# Design review: a nanobody against a VapC family ribonuclease

The target is a VapC toxin family PIN domain ribonuclease from unclassified Elusimicrobiota.

Target sequence: MEIIFVDTSAMYAYFDKSDNEHAITISQIQEIQIPLVTTNYVIDETITLLARNLGTHLAYKIGTDLLNEYFAKIIRVSLDDEKNALEILHKYSDKKFSFTDCISFAIMEKMKIKSAFSFDEHFKQYGKFIIIP

Starting nanobody, numbered sequentially rather than by an antibody scheme: EVQLVESGGGLVQPGGSLRLSCAASGYTFDDYNYGWYRQAPGKGREFVAAIFRSGTTYYADSVKGRFTISRDNSKNTVYLQMNSLRAEDTAVYYCAARNFSDFRRTYWGQGTQVTVSS

Modelled complex:
Amino acid sequence: MEIIFVDTSAMYAYFDKSDNEHAITISQIQEIQIPLVTTNYVIDETITLLARNLGTHLAYKIGTDLLNEYFAKIIRVSLDDEKNALEILHKYSDKKFSFTDCISFAIMEKMKIKSAFSFDEHFKQYGKFIIIP
Amino acid sequence: EVQLVESGGGLVQPGGSLRLSCAASGYTFDDYNYGWYRQAPGKGREFVAAIFRSGTTYYADSVKGRFTISRDNSKNTVYLQMNSLRAEDTAVYYCAARNFSDFRRTYWGQGTQVTVSS
Repeated sequence: MEIIFVDTSAMYAYFDKSDNEHAITISQIQEIQIPLVTTNYVIDETITLLARNLGTHLAYKIGTDLLNEYFAKIIRVSLDDEKNALEILHKYSDKKFSFTDCISFAIMEKMKIKSAFSFDEHFKQYGKFIIIP
Repeated sequence: EVQLVESGGGLVQPGGSLRLSCAASGYTFDDYNYGWYRQAPGKGREFVAAIFRSGTTYYADSVKGRFTISRDNSKNTVYLQMNSLRAEDTAVYYCAARNFSDFRRTYWGQGTQVTVSS
């Protein structure tokens, strides 16, 4: 299945016009013809950051679009997914992966997603996916 | 099954204005984000503007402050107000209906020509 995972760094950059990566993210995502997916953990982080940095009014509007899946399909993380993510966290204990990163890696591996749209260096450090841009 | 018909293109002088319209048909108008794209001769199609159902809008840097996208859900219509037009804005402008989570392809209109010339 040809799909692209979008992490917090890329999703946030799309919606925050002041983000240093905003222009390239807009340009590249708007040209993508392949469906975008993410997790409810990424949605949580993104809405939280939007509310903190851009205020609750704008975060509500963007969060509504996100929760209605107008931007990306939301994979709902299961308990088994969380346990698998903990194993990744343990295995890469010398890295500084967040739990959300480990969730993303576990979901991508489970669903055989090969590509991620991310500016987070941790996705490159994990070393198992094609990283866009 | 979205069908998109653009109108409002034409010839305009530099510094002028034009308003493009995109009439969408289908009961799923509200299920899509809408955008405008353009293709100049000898170039690839490039993003211009997008509007989400919530009303949030996003623009390419090249049109910042000059173009405004809007939507009227009651009329199933998307607009692009283009002000301070420049020669480099000359292109065929396409309306698109997109949902990035949907496995269905982007739906495109047939395009409307905008020419900015003295």

Every structure and binding effect described here is computed, not measured.

## Round 1: Asp31→Asn, Phe52→Trp and Thr57→Asp

The variant with Asp31→Asn, Phe52→Trp and Thr57→Asp shows greatly improved predicted binding over the starting design. In CDR2, Trp52 keeps the phenylalanine's contacts with target Tyr14, Phe15, Asp65, Tyr70 and Phe71, and adds a hydrogen bond to Tyr14. Asp57 retains a backbone hydrogen bond to target Lys17 and adds a salt bridge with it. In CDR1, residue 31 only grazes target Tyr70 in either form.

Binder Asn33 and Ser54 lose backbone-mediated hydrogen bonds to target Tyr70 and Asp65, respectively. The new CDR2 interactions plausibly outweigh these losses, though no edit is isolated. This variant becomes the incumbent, the design on which further edits are made.

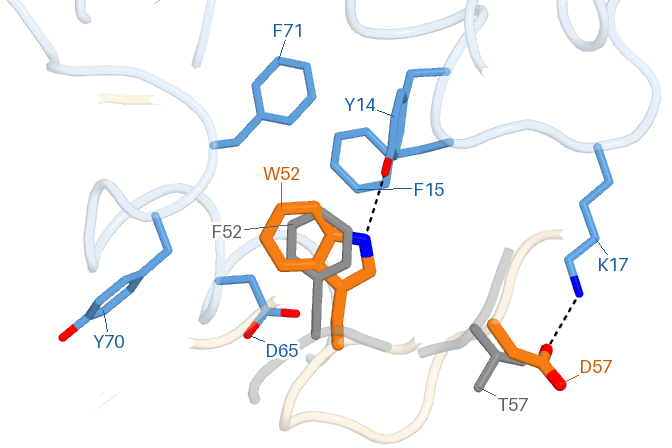
Phe52→Trp and Thr57→Asp beside target Tyr14, Phe15, Lys17, Asp65, Tyr70 and Phe71, with old side chains gray, new ones orange and target residues blue. Throughout, dashed lines are the polar contacts of just the one model drawn; the text counts only contacts that most of the models share.

## Round 2: Thr56→Leu, Ser101→Ala and Asp102→Glu

Under Thr56→Leu, Ser101→Ala and Asp102→Glu, predicted binding is worse than the incumbent's. Leu56 in CDR2 rests against target Leu58 and Ile62, which threonine hardly reaches. In CDR3, Ala101 stays against target Ala72 and Lys73 but gives up serine's hydrogen bond to the Glu69 backbone, while residue 102 still only brushes target Pro35. The added hydrophobic contact does not deliver a net gain, and the responsible edit is unclear. The set is dropped.

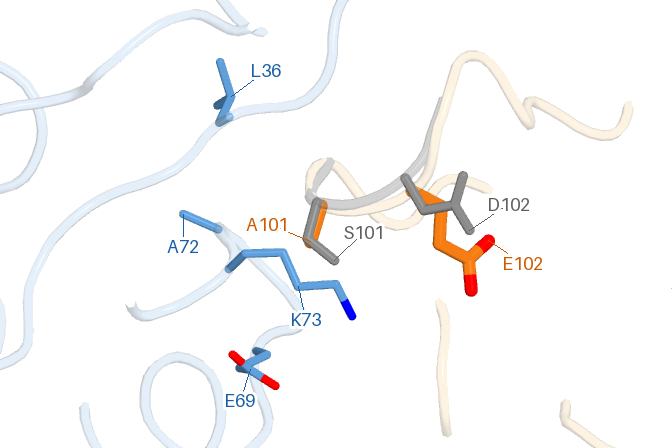
Ser101→Ala and Asp102→Glu near target Leu36, Glu69, Ala72 and Lys73.

## Round 3: Asn33→Gln and Thr56→Pro

After Asn33→Gln and Thr56→Pro, the binder shows a large loss in predicted affinity. In the incumbent, Asn33 lightly touches target Tyr14 and Gln30, and Thr56 skims target Leu58 and Ile62. The variant cannot be placed reliably, so its contacts are unknown. Proline may distort CDR2, or the longer glutamine may crowd the interface. Neither is kept.

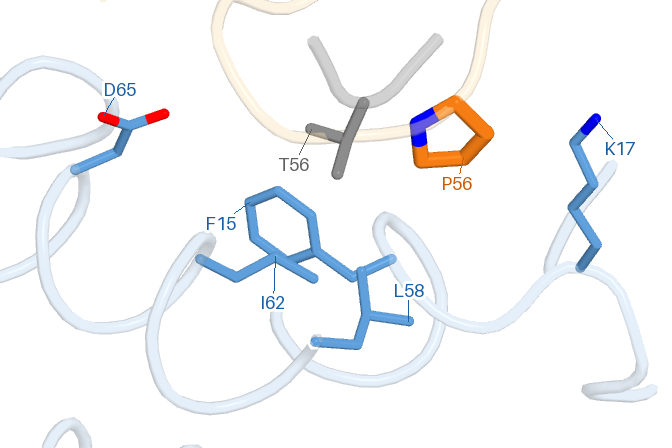
Thr56→Pro near target Phe15, Lys17, Leu58, Ile62 and Asp65.

## Round 4: Phe103→Leu

With Phe103→Leu, modelled binding holds about steady against the incumbent. This CDR3 phenylalanine lies against target Gln33 and Pro35; leucine keeps those contacts and also reaches Ile32 and Ile34. Elsewhere, binder Asn31 settles against target Tyr70. An aromatic ring seems unnecessary at 103, but the broader contact brings no clear benefit, and the incumbent stands.

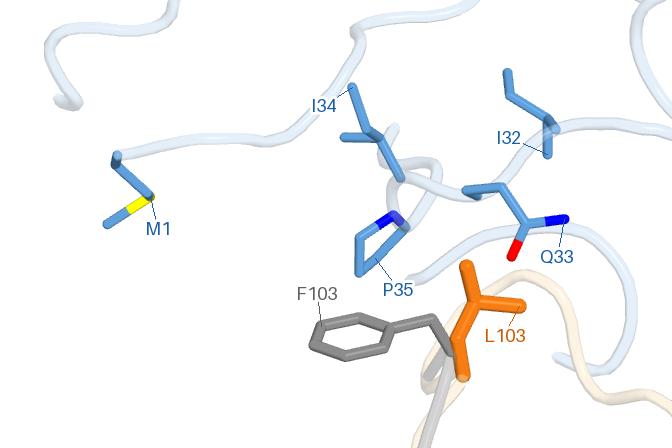
Phe103→Leu beside target Met1, Ile32, Gln33, Ile34 and Pro35.

## Round 5: Tyr32→Met, Trp52→Phe and Ser54→Glu

Carrying Tyr32→Met, Trp52→Phe and Ser54→Glu, the binder is predicted to bind far worse than the incumbent. No dependable pose emerges. Beforehand, Tyr32 has no consistent target contact, Trp52 hydrogen-bonds to target Tyr14, and Ser54 touches target Lys61 while bonding to Asp65. Phenylalanine lacks the indole's hydrogen-bond donor, and glutamate could put a repelling charge beside Asp65. Since the starting design docks with Phe52, that reversal alone is unlikely to explain the lost pose. All are discarded.

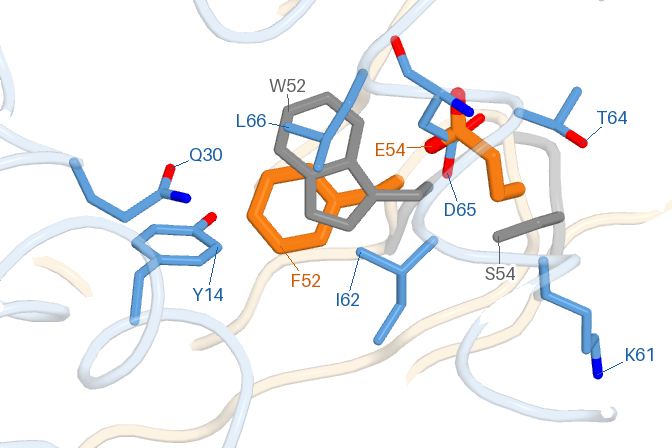
Trp52→Phe and Ser54→Glu, laid onto the earlier design's pose, near target Tyr14, Gln30, Lys61 and Asp65.

## Round 6: Tyr58→Leu

The Tyr58→Leu variant shows sharply reduced predicted binding. Tyr58 in CDR2 spans target Tyr14, Phe15, Lys17, His22 and Ile26, whereas leucine reaches only Tyr14 and Ile26. Binder Phe47 also loses its backbone hydrogen bond with target Glu31, and binder Phe100 its contact with target Gln30. A shorter, branched side chain apparently cannot cover the surface that the flat phenol does. Tyr58 stays.

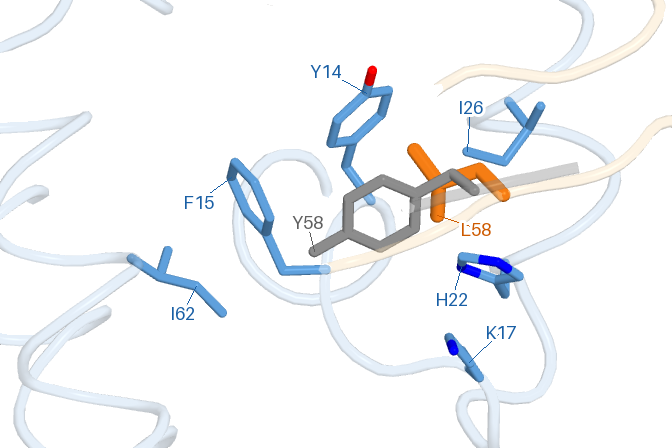
Tyr58→Leu among target Tyr14, Phe15, Lys17, His22 and Ile26.

## Round 7: Ser101→Ala and Phe103→Leu

Under Ser101→Ala and Phe103→Leu, predicted binding is better than the incumbent's. Ala101 keeps contact with target Ala72 and Lys73 without serine's bond to the Glu69 backbone, and Leu103 lies along target Gln33, Ile34 and Pro35.

Leu103 alone is about neutral in round 4, so the gain points to alanine or to the pairing. Perhaps serine's hydrogen bond does not repay the cost of stripping water from its hydroxyl. This also shifts suspicion in round 2 toward Leu56 or Glu102. Ala101 and Leu103 pass into the new incumbent.

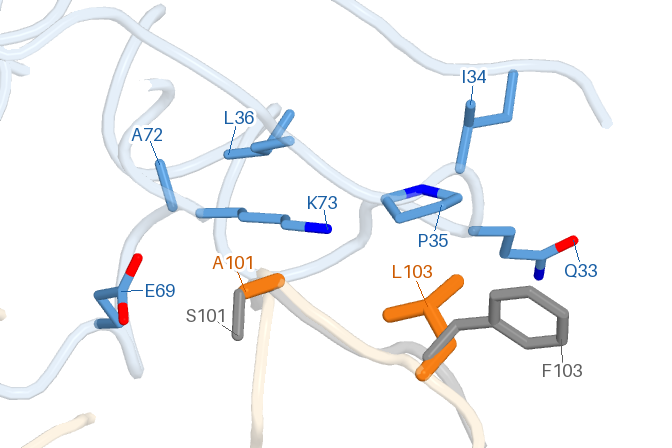
Ser101→Ala and Phe103→Leu beside target Gln33, Ile34, Pro35, Glu69, Ala72 and Lys73.

## Round 8: Ala101→Val

After Ala101→Val, the binder is expected to lose affinity relative to the incumbent. Valine meets the same target residues, Ala72 and Lys73, but other contacts shift. Binder Tyr32 and Asn99 come off target Tyr70 as binder Arg53 moves onto it, and binder Phe100 leaves target Gln30. The extra bulk may nudge CDR3 out of position. Alanine is retained.

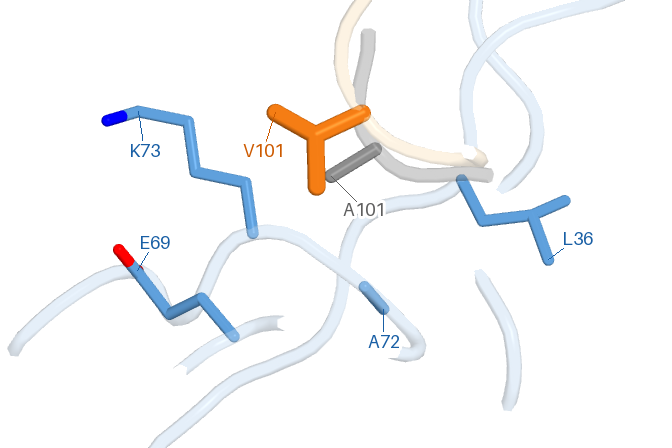
Ala101→Val near target Leu36, Glu69, Ala72 and Lys73.

## Round 9: Asn31→Tyr and Tyr58→Phe

With Asn31→Tyr and Tyr58→Phe, computed binding deteriorates steeply. Tyr31 leans on target Tyr70, as the asparagine does. Phe58 holds target Tyr14, His22 and Ile26 but loses Phe15 and Lys17, and binder Ser54 loses a hydrogen bond to target Asp65. The hydroxyl at 58 may help seat the ring, although the larger residue at 31 could also be responsible. Neither edit is adopted.

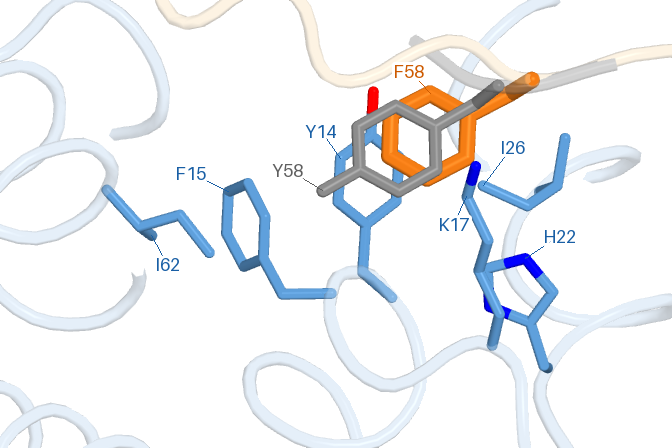
Tyr58→Phe among target Tyr14, Phe15, Lys17, His22 and Ile26.

## Round 10: Arg53→His, Asn99→Glu and Phe100→Ile

Carrying Arg53→His, Asn99→Glu and Phe100→Ile, the binder is modelled as binding far worse than the incumbent. Its position on the target is uncertain, leaving only the old contacts as evidence. Arg53 grazes target Asp65, and Asn99 rests on target Tyr70. Phe100 nestles among target Ile29, Gln30, Ile32, Leu36 and Phe71, with main-chain hydrogen bonds to Leu36 and Tyr70. Losing that ring is a plausible cause, but the other edits cannot be cleared. The incumbent remains.

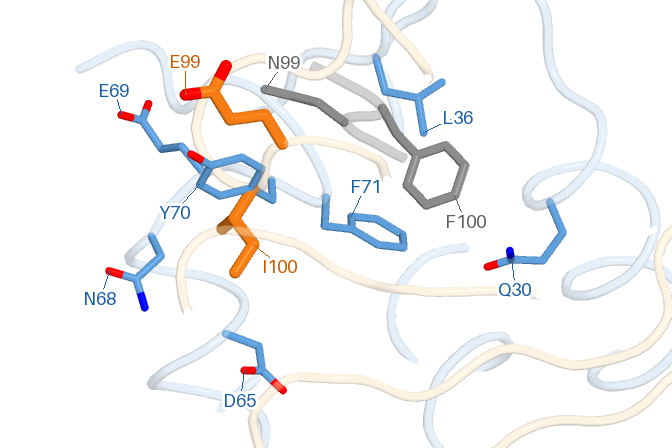
Phe100→Ile and Asn99→Glu, laid onto the earlier design's pose, near target Gln30, Leu36, Glu69, Tyr70 and Phe71.

## Round 11: Ala101→Trp

The Ala101→Trp variant shows reduced predicted binding. Tryptophan keeps alanine's contacts with target Ala72 and Lys73 and extends to Pro35 and Val37, so the contacts alone do not explain the decline. Together with valine's result, it suggests that this part of CDR3 sits best with a small side chain. Ala101 stays.

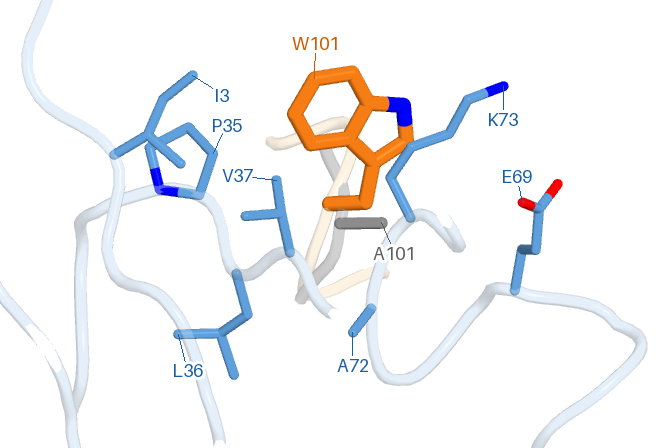
Ala101→Trp beside target Pro35, Leu36, Val37, Ala72 and Lys73.

## Round 12: Tyr27→His

Under Tyr27→His, predicted binding is essentially unaffected. Neither side chain makes a lasting target contact from this CDR1 position, which fits the neutral result. The edit is not carried forward.

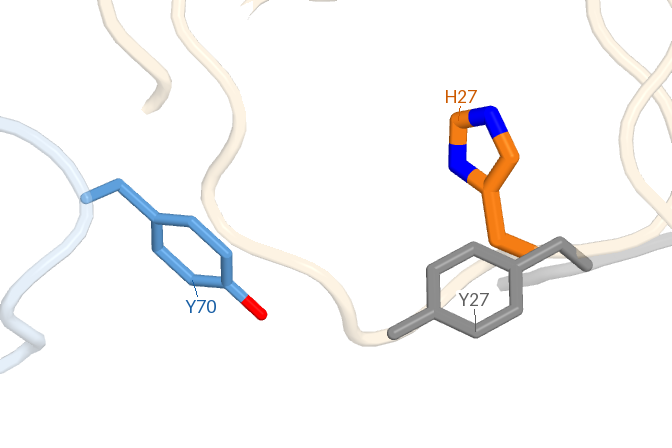
Tyr27→His shown with target Tyr70.

## Round 13: Thr106→Ser

After Thr106→Ser, the binder shows a gain in predicted affinity over the incumbent. Neither residue steadily touches the target, so contacts offer no explanation. Removing threonine's methyl group might let CDR3 settle more easily, but that is conjecture. The Ser106 variant becomes the incumbent.

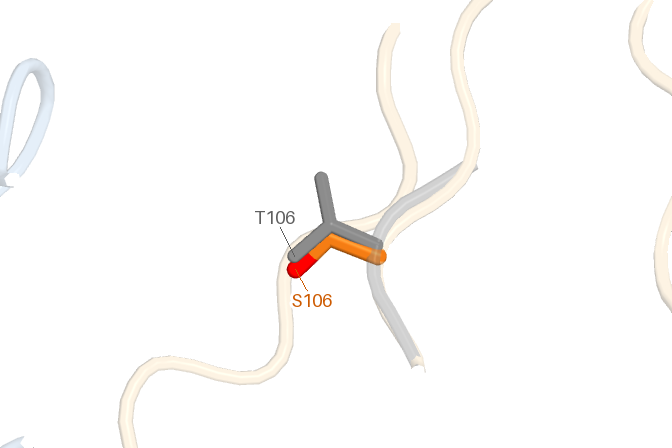
Thr106→Ser, with no target residue close enough to be drawn.

## Round 14: Asp57→Ile, Tyr58→Phe and Arg98→Lys

With Asp57→Ile, Tyr58→Phe and Arg98→Lys, modelled binding falls far below the incumbent's. Ile57 keeps the backbone hydrogen bond to target Lys17 but cannot form the salt bridge. Phe58 here preserves the tyrosine's contacts. In CDR3, Arg98 bonds to the backbones of target Gln30 and Ile32, while lysine reaches only Gln30.

Binder Asn31 also loses its hydrogen bond and packing with target Asn68, and binder Asn33 its bond to target Gln30. The lost polar interactions are a likely cause, without singling out an edit. None is kept.

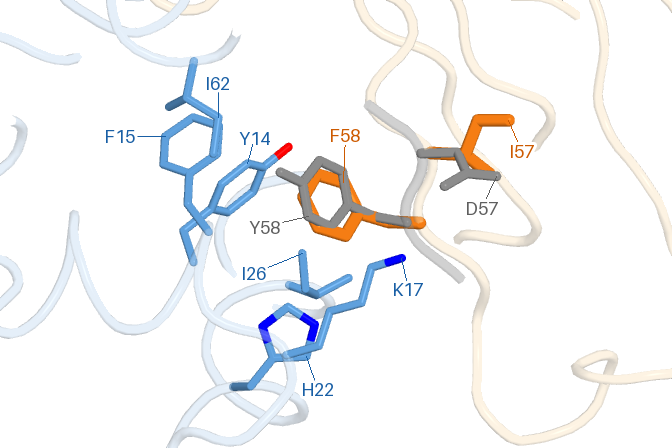
Tyr58→Phe and Asp57→Ile beside target Tyr14, Phe15, Lys17, His22 and Ile26.

## Round 15: Thr56→Lys and Tyr58→Glu

Carrying Thr56→Lys and Tyr58→Glu, the binder is expected to bind far worse than the incumbent. There is no trustworthy model of its interface. Thr56 originally skims target Leu58, Lys61, Ile62 and Asp65, where lysine would meet mixed charges. Glu58 replaces the ring lying across target Tyr14, Phe15, Lys17, His22 and Ile26, and a carboxylate probably suits that largely aromatic and aliphatic patch poorly. Both edits are dropped.

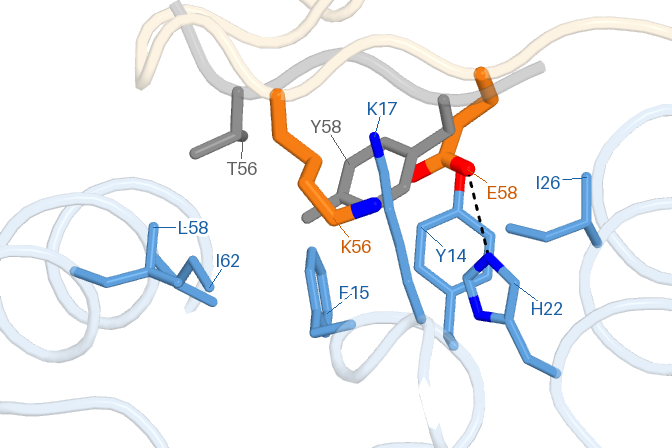
Tyr58→Glu and Thr56→Lys near target Tyr14, Phe15, Lys17, His22, Ile26, Leu58 and Ile62.

## Round 16: Ser54→Arg, Asp57→Gly and Asn99→Asp

The variant with Ser54→Arg, Asp57→Gly and Asn99→Asp shows greatly reduced predicted binding. It finds no convincing placement. In the incumbent, Ser54 fits against target Lys61 and hydrogen-bonds to Asp65, Asp57 pairs with target Lys17, and Asn99 touches target Tyr70. Arginine may be too large, glycine removes the charge and may loosen the loop, and aspartate adds a charge beside an aromatic ring. Any could contribute, and the incumbent stands.

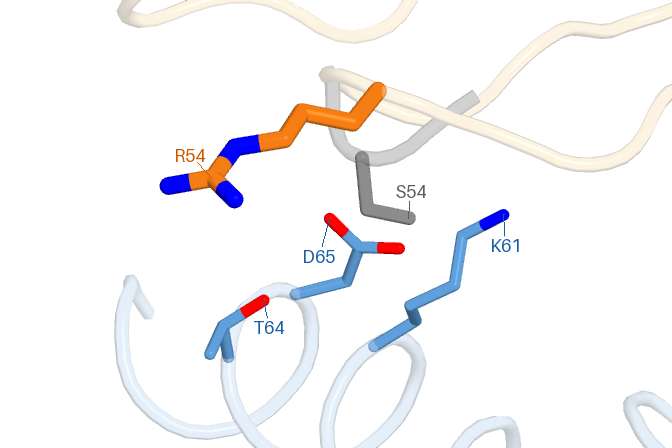
Ser54→Arg, laid onto the earlier design's pose, near target Lys61, Thr64 and Asp65.

## Round 17: Arg98→Lys and Asn99→Lys

Under Arg98→Lys and Asn99→Lys, predicted binding is far worse. Lys98 again keeps the bond to the target's Gln30 backbone and loses the one to Ile32, suggesting that arginine's broad guanidinium group matters beyond its charge. Lys99 only grazes target Tyr70, where asparagine sits snugly. Binder Tyr32 also leaves Tyr70, although binder Arg53 gains contact there, and binder Asn31 detaches from target Asn68. The edits' effects cannot be separated, and neither is retained.

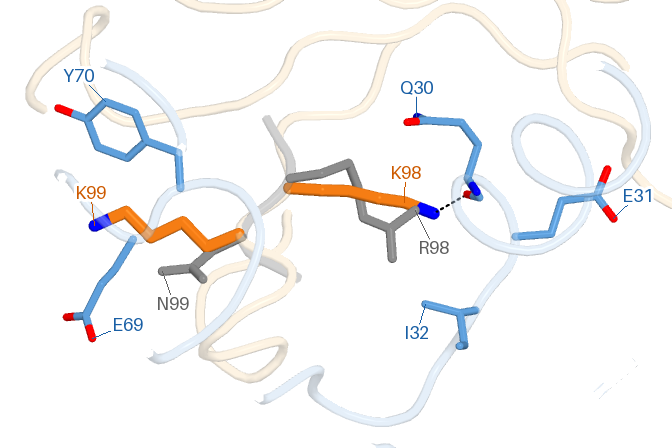
Arg98→Lys and Asn99→Lys beside target Gln30, Glu31, Ile32, Glu69 and Tyr70.

## Round 18: Phe100→Asn

After Phe100→Asn, the binder shows a large loss in computed affinity. Asparagine still touches target Leu36 and Phe71 and keeps the main-chain bond to Tyr70, but loses contact with Gln30 and Ile32 and the main-chain bond to Leu36. In CDR1, Asn31 separates from target Asn68, and Tyr32 from target Tyr70. The large nonpolar ring appears both to fill this site and to steady the surrounding interface. Phe100 stays.

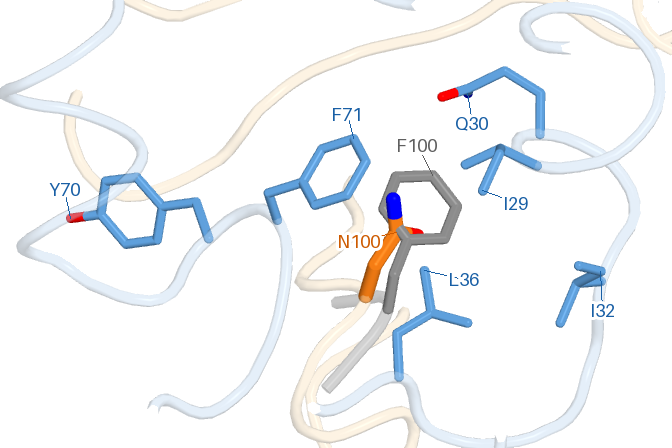
Phe100→Asn among target Ile29, Gln30, Ile32, Leu36, Tyr70 and Phe71.

## The resulting design

The best design is the incumbent from round 13, carrying Asp31→Asn, Phe52→Trp, Thr57→Asp, Ser101→Ala, Phe103→Leu and Thr106→Ser. It is predicted to bind far better than the starting nanobody, through a confidently modelled interface.

Its sequence: EVQLVESGGGLVQPGGSLRLSCAASGYTFDNYNYGWYRQAPGKGREFVAAIWRSGTDYYADSVKGRFTISRDNSKNTVYLQMNSLRAEDTAVYYCAARNFADLRRSYWGQGTQVTVSS

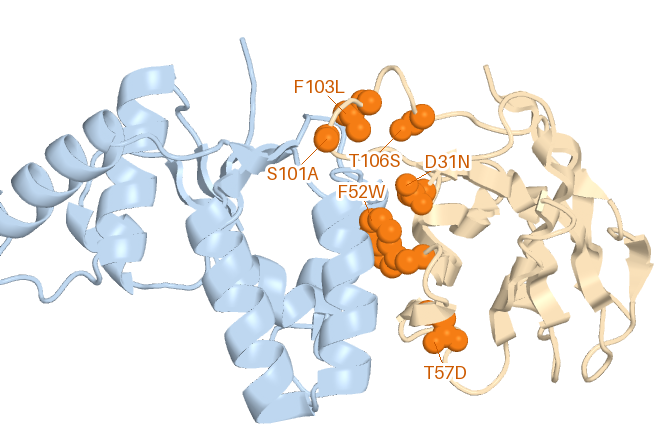
The whole final complex, with the target pale blue, the binder pale orange and side chains that differ from the start as orange spheres.

## What this target wants from a binder

The predictions favor aromatic anchors at binder positions 58 and 100, where single replacements are very costly. Tyr58 covers the target patch around Tyr14, Phe15, His22 and Ile26, and Phe100 fills the space among target Gln30, Ile32, Leu36 and Phe71. Even phenylalanine at 58 appears only in much poorer variants, though never alone.

Around these anchors, the models favor well-matched polar partners: Trp52 for target Tyr14, Asp57 for target Lys17, a small Ser54 for target Asp65, and Arg98 for the target backbone at Gln30 and Ile32. These preferences rest on combined edits and are individually less certain. Binder Asn31, Tyr32 and Asn99 gather around target Tyr70, and several poorer variants disturb that cluster. Framework Tyr37 and Phe47 engage the target around Gln30, but their replacement is untested.

In CDR3, the predictions prefer alanine at 101, accept leucine at 103 and favor serine at 106 for reasons the contacts do not reveal. They argue against bulk at 101 and against shrinking the aromatic anchors. More tentatively, they discourage large charged residues at 54, charge at 99, lysine at 98 and replacing Thr56. Extra contact alone is a poor guide, since leucine at 56 and tryptophan at 101 both add it in variants predicted to bind worse.